User: What chemical problem does a binder face on the probable quinol monooxygenase ygiN from Actinomycetes? The starting design is an 85-residue minibinder.

Target: MDLHVVAELHARPGREDRLRTALEAMIEPSLAEPGCLDYRPYADPNDPARMVVVERWHGPDALEAHFATPHFRHIAEVLDLILAEPMTLYRLVPE

Starting binder: GRERYRVEGLDPEELKALAILLLRMPSPPFIRDLDKEEKRRLYREDREYLREFLEIFREQLPDDGKAELDAYYERFEAYWEELVR

This is the structural model for those sequences.
């Protein structure tokens, strides 16, 4: 059962390019995970500090495995330095 | 039956705002060096992919929220079609 996720991220002033670069670097390693079906970062053209990632996973276990990967653990440390506030994660769950 | 989804922790106004945000986001940045025809293909694929999420959101909105979302669809689709023309 597929799990859809939207992650919303907001960079501190002056960190916008770092956020974009960090999320771009996540694409290839995330898509290489067996449980990842889609990983699509987007930037807000009206607010360069705001980005979202639209994601699709084979299910909750796949998302949990993603959080345990070295690439996710690395970006989580980088995001602590970049984000103005903690990332918000919206899960689209089956009814 | 067909699988149905809900978005955790959002009321209808928040759900509408998120759907509108997704409508305005540009295509992924890795397409920036592609020619015009390839941009058109990726734009169509990307918008078709996002449409699945947006239907989930739309189905959970009251009628006036649906109408507002539909008006944004029309504006952003026309804008994006012109941009990648």
């Amino acid at each position: 059962m597929d799990l859809h996720v939207v992650a919303e991220l907001h960079a501190r002033p002056g960190r916008e390019d770092r956020l974009r670069t960090a999320l771009e670097a996540m694409i290839e390693p995330s898509l290489a995970e067996p449980g990842c079906l889609d990983y699509r970062p987007y930037a807000d053209p009206n607010d360069p500090a705001r980005m979202v990632v639209v994601e699709r996973w084979h299910g909750p276990d796949a998302l949990e495995a993603h959080f345990a990967t070295p690439h996710f653990r690395h970006i989580a440390e980088v995001l602590d330095l970049i984000l103005a506030e903690p990332m918000t994660l919206y899960r689209l769950v089956p009814e | 039956g067909r699988e149905r989804y809900r978005v955790e922790g959002l009321d209808p106004e928040e759900l509408k705002a998120l759907a509108i945000l997704l409508l305005r986001m540009p295509s992924p940045p890795f397409i920036r060096d592609l020619d015009k025809e390839e941009k058109r293909r990726l734009y169509r694929e990307d918008r078709e992919y996002l449409r699945e999420f947006l239907e989930i959101f739309r189905e959970q909105l009251p009628d006036d929220g649906k109408a507002e979302l539909d008006a944004y669809y029309e504006r952003f689709e026309a804008y994006w079609e012109e941009l990648v023309r």

Model: The site is largely β-sheet, with nonpolar and aromatic side chains lying among charged ones. A binder has to cover the greasy patches while giving partners to the polar groups it takes away from water. Every structure and binding outcome here is a computed prediction, not a measurement.

User: Round 1 is Y5R+E8Q+D46L. Would this variant be preferred over the starting design for engaging the target?

Model: No, the starting design is predicted to bind better and remains the running best. There, binder strand residue Y5 rests against target H4, L92, V93 and P94, and binder E8 pairs its backbone with target R91. D46, in the binder's second helix, forms a salt bridge with target R40 and a hydrogen bond with Y42. The variant cannot be placed reliably on the target, so its contacts are unknown, and no single replacement can be blamed.

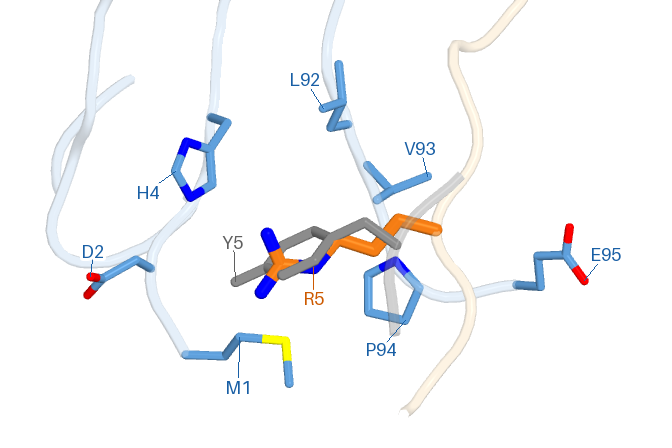
Y5R near target H4, L92, V93 and P94, with the old side chain gray, the new one orange and target residues blue. Throughout, dashed lines are the polar contacts of just the one model drawn; some don't hold up in repeat predictions, and the text doesn't count them.

User: Might P26R, in round 2, be expected to bind the target more poorly?

Model: No, it should bind better, and it becomes the running best. The binder's loop proline lay against target A43 and P45. Arginine keeps the P45 contact and adds a backbone hydrogen bond to A43, although binder D46 loses its polar links to target R40 and Y42. Proline restricts the backbone and lacks an amide hydrogen, so the benefit may come from removing it more than from adding charge.

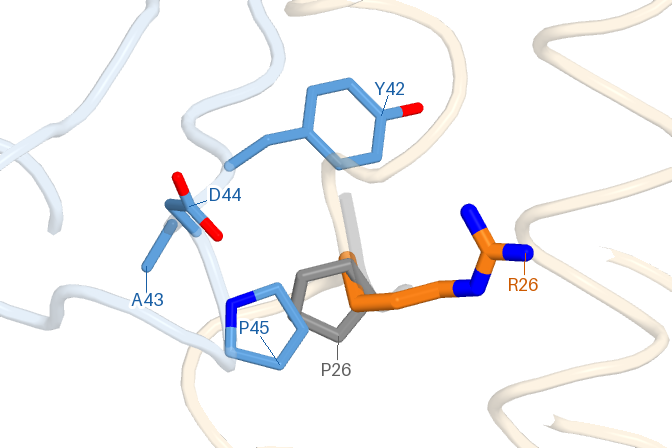
P26R beside target A43 and P45.

User: Does L21R, in round 3, give better affinity than the running best has?

Model: Yes, far better predicted affinity, and it is carried forward. In the binder's first helix, leucine sat against two charged target residues, E8 and R50. Arginine instead forms a salt bridge with that glutamate, which binder L18 now touches too. A complementary charge probably suits this polar spot better than a hydrocarbon does.

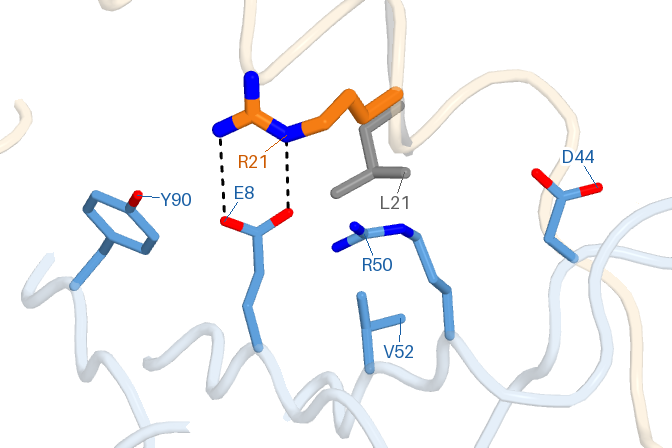
L21R with target E8, D44 and R50.

User: Real talk, is D46S in round 4 bad news for binding?

Model: No, the prediction is neutral, and the running best stands. Serine leans on target Y42 as aspartate did. The aspartate had already lost its salt bridge, so its charge may have been contributing little.

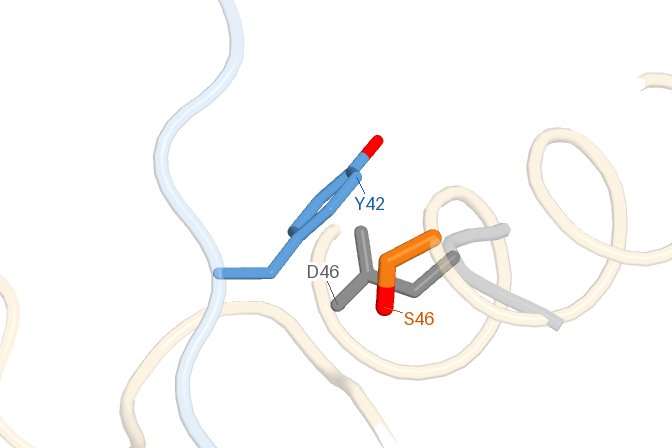
D46S next to target Y42.

User: For round 5, comment on whether R4H favors or disfavors binding.

Model: It is predicted to do neither and is not kept. Just before the binder's strand, histidine preserves the backbone hydrogen bond to target E95 but gives up arginine's salt bridge to it. That charge pair appears dispensable.

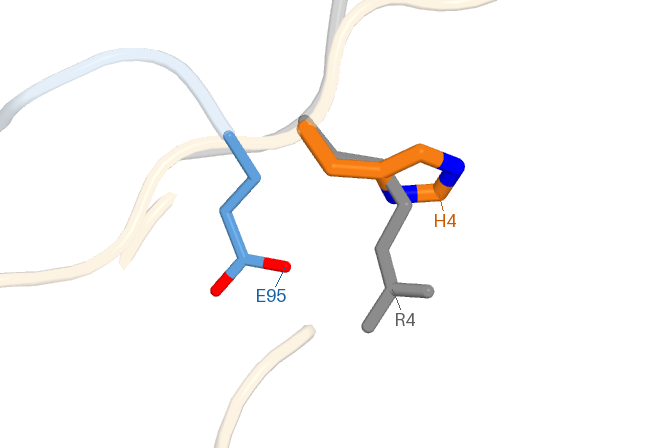
R4H next to target E95.

User: Would E3R, in round 6, be preferred over the running best?

Model: No, neither is predicted to bind better, so E3 stays. This binder loop position trades contact with target M1 for contact with P94. Neither side chain forms a salt bridge with the target, which may be why reversing the charge matters little.

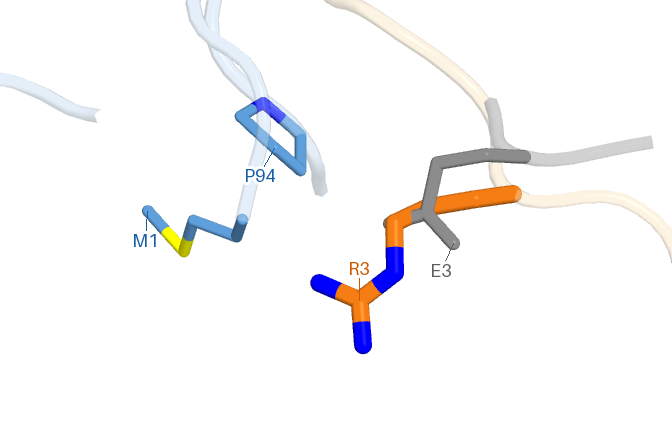
E3R with target M1 and P94.

User: Round 7 is L22I. Might it bind more poorly?

Model: No, better binding is expected, and I22 joins the running best. In the binder's first helix, leucine touched target V6 and V52, while isoleucine touches only V6. Its branching nearer the backbone might fit this nonpolar patch better, but the contacts do not explain the gain.

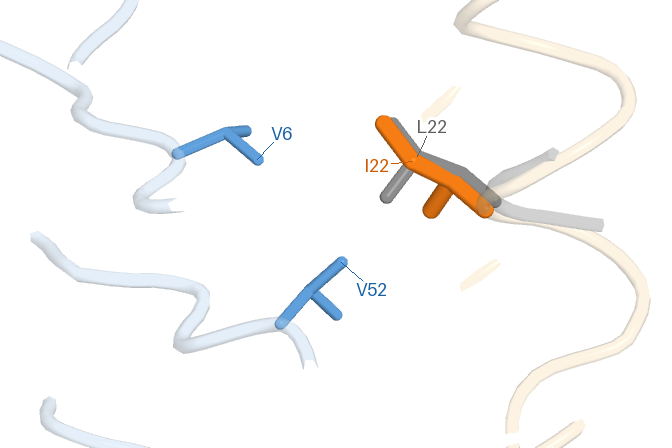
L22I beside target V6 and V52.

User: Does S27P improve affinity in round 8?

Model: No, predicted affinity is poorer, so serine stays. This binder loop residue only grazed target P41 and Y42, whereas proline settles against Y42. The added contact apparently fails to repay some other cost, perhaps a constrained backbone or the loss of its amide hydrogen.

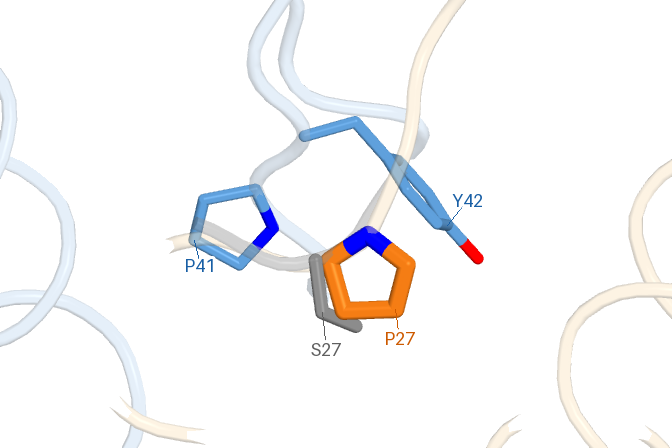
S27P near target P41 and Y42.

User: Is R24G bad news for binding in round 9?

Model: No, it is neutral in the prediction, and R24 is retained. Glycine at the end of the binder's first helix loses the salt bridge to target D44 and scarcely reaches P45. Meanwhile, binder S27, P28 and I31 gain contacts with target Y42, E24 and P45, respectively, which may compensate.

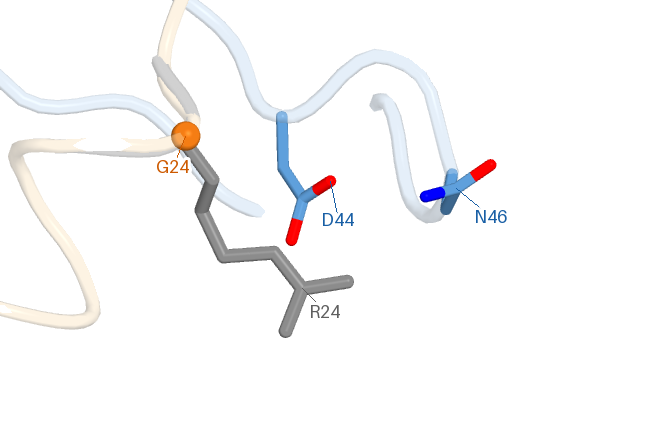
R24G near target D44 and N46.

User: Comment on whether F30S+D46S+F53Y, in round 10, favors or disfavors binding.

Model: It favors predicted binding, and all three replacements enter the running best. Binder loop residue F30 lay against target R20 and E24, while serine makes no lasting contact. Binder S46 keeps the contact with target Y42. In the binder's second helix, Y53 still covers target H4, V54 and L92, loses V6, and adds a hydrogen bond to H4. That bond is a plausible contributor, and D46S alone was neutral earlier, but the credit cannot be assigned to one replacement.

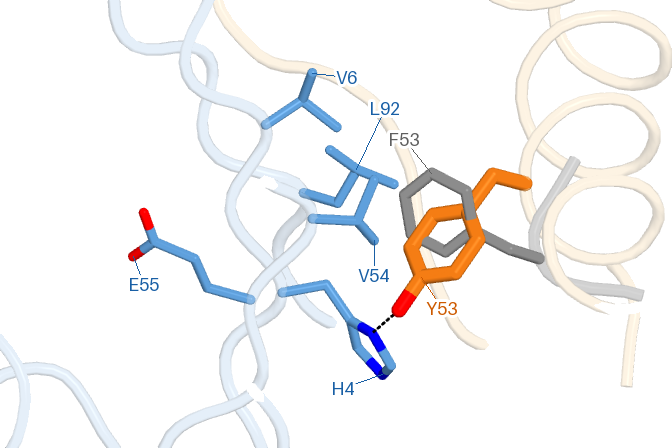
F53Y among target H4, V6, V54 and L92.

User: Round 11 applies R24G to this new running best. Would the variant be preferred?

Model: No, the running best is predicted to bind far better and keeps R24. Glycine again loses the salt bridge to target D44, along with close packing there. This time the neighboring binder loop gains nothing, and its S27 loses contact with target P45. The missing compensation may explain why a replacement tolerated in one design is costly in another.

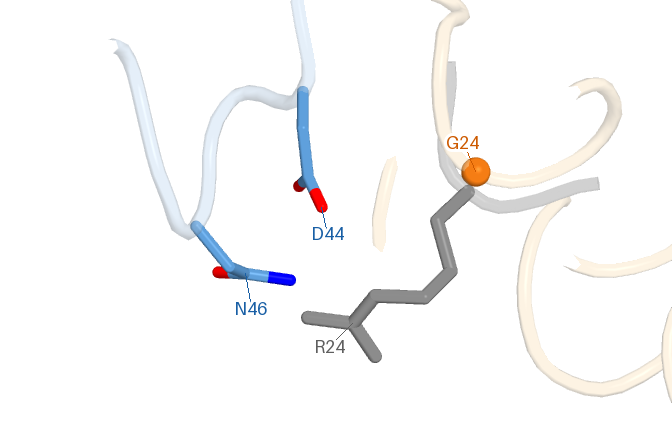
R24G with target D44 and N46.

User: Might I22L+Y49S+Q60N be expected to bind more poorly in round 12?

Model: Yes, far poorer binding is expected, and the set is dropped. Y49, in the binder's second helix, hydrogen-bonded to target D38 and lay across R40, Y42 and V54. Serine exchanges these for hydrogen bonds to target R40 and Y42. Binder L22 only brushes target V52, where isoleucine sat snugly, and binder N60 skims target E95, where glutamine had no stable partner. Lost nonpolar contact is a likely cause, though this round cannot separate the three.

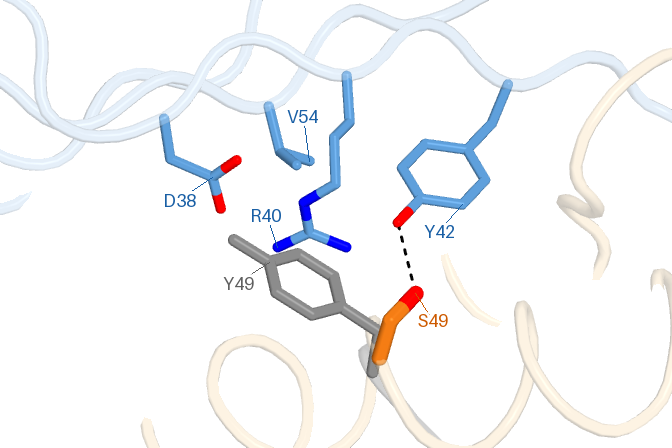
Y49S among target D38, R40, Y42 and V54.

User: Does L50I, in round 13, give the binder better affinity?

Model: No, computed affinity is far poorer, so leucine stays. Both isomers reach target Y42 from the binder's second helix, but contacts shift elsewhere: binder R21 packs less against target E8, and binder R26 leaves target P45. Isoleucine's branching may disturb how the helix sits, although the contacts do not clearly account for so large a loss.

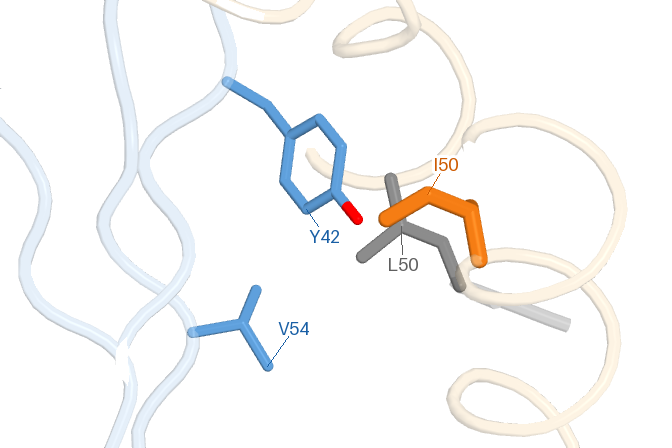
L50I beside target Y42 and V54.

User: Real talk, is Y49S alone bad news in round 14?

Model: Yes, predicted binding suffers, and tyrosine stays. Serine again hydrogen-bonds to target R40 and Y42, apparently too little to replace the ring's packing and its bond to D38. Binder S27 also loses its backbone bond to target A43. The drop is smaller than in round 12, suggesting that I22L, Q60N or both added harm there.

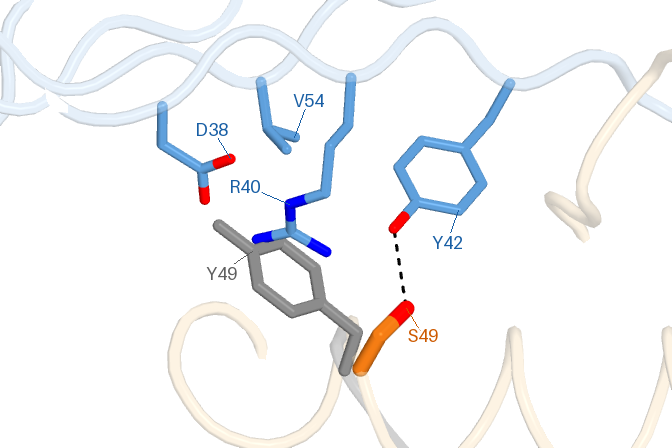
Y49S with target D38, R40, Y42 and V54.

User: For round 15, does M25F favor or disfavor binding?

Model: It disfavors modelled binding and is set aside. From the binder's loop, both side chains touch target Y42, A43, D44, R50, M51 and V52. With phenylalanine, however, binder R21, I22 and R26 lose packing against target E8, V52 and P45, respectively. Flexible methionine probably fits where a rigid ring displaces its neighbors.

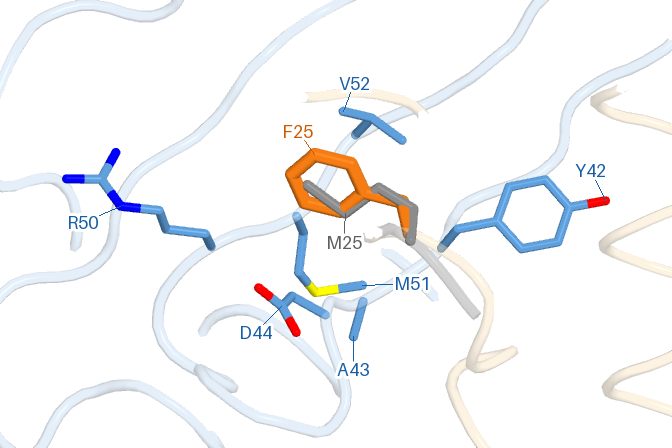
M25F among target Y42, D44, R50 and V52.

User: Would S27L, in round 16, be preferred for engaging the target?

Model: No, the running best is expected to bind far better and is unchanged. Binder S27 now has a backbone hydrogen bond to target A43 and nestles against A43 and P45. Leucine keeps the bond and the P45 contact but loses the packing on A43. Its bulk may suit this loop poorly, though that small change in contacts leaves the size of the loss unexplained.

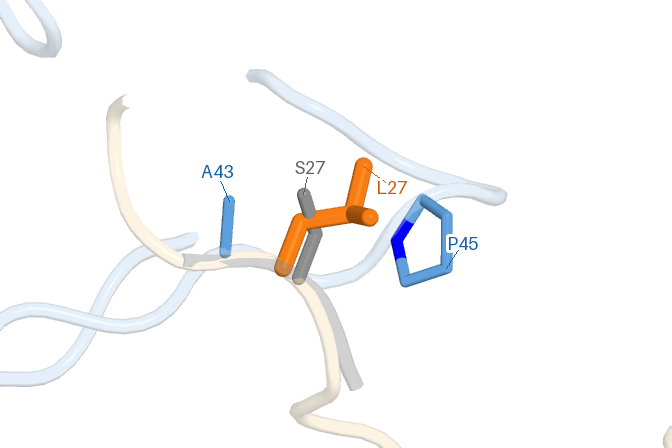
S27L beside target A43 and P45.

User: Might Y5M weaken binding in round 17?

Model: Yes, far poorer binding is expected, so Y5 stays. On the binder's strand, methionine still touches target L92 and V93, but loses H4, P94 and tyrosine's hydrogen bond to the backbone of target D2. The broad ring and its hydroxyl seem to do jobs that a slim nonpolar chain cannot.

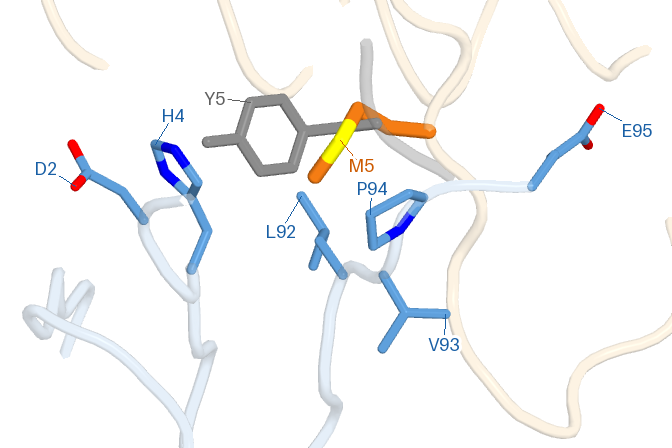
Y5M with target D2, H4, L92, V93 and P94.

User: Which design is best overall?

Model: The round 10 design, carrying L21R+L22I+P26R+F30S+D46S+F53Y. It is predicted to bind far better than the start, and its interface is modelled with confidence.

Final binder: GRERYRVEGLDPEELKALAIRILRMRSPPSIRDLDKEEKRRLYRESREYLREYLEIFREQLPDDGKAELDAYYERFEAYWEELVR

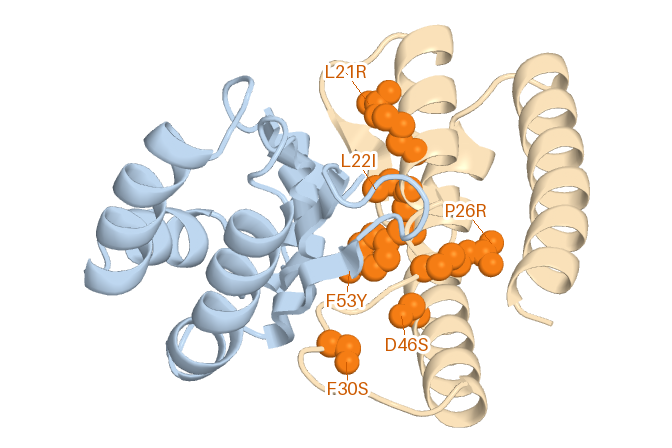
The final complex, with the target pale blue, the binder pale orange and side chains that differ from the start as orange spheres.

User: What does this target want from a binder?

Model: The predictions favor backbone pairing in two places: binder residues 4, 6 and 8 with target E95, V93 and R91, and binder loop residues 26 and 27 with target A43. They also favor positive charge facing the target's acids, with binder R21 at target E8 and, in the final design, binder R24 at target D44.

Across the sheet, they favor tyrosines that both pack and hydrogen-bond: binder Y5 and Y49, and less certainly Y53, which was never tested alone. Shape matters too, with isoleucine preferred at binder position 22, flexible methionine at 25, small serine at 27 and leucine at 50. Binder positions 3, 4 and 46 each tolerate a change in charge.

The predictions argue against proline at binder position 26 or 27, added bulk at 25 or 27, isoleucine at 50, and removing the rings at 5 or 49.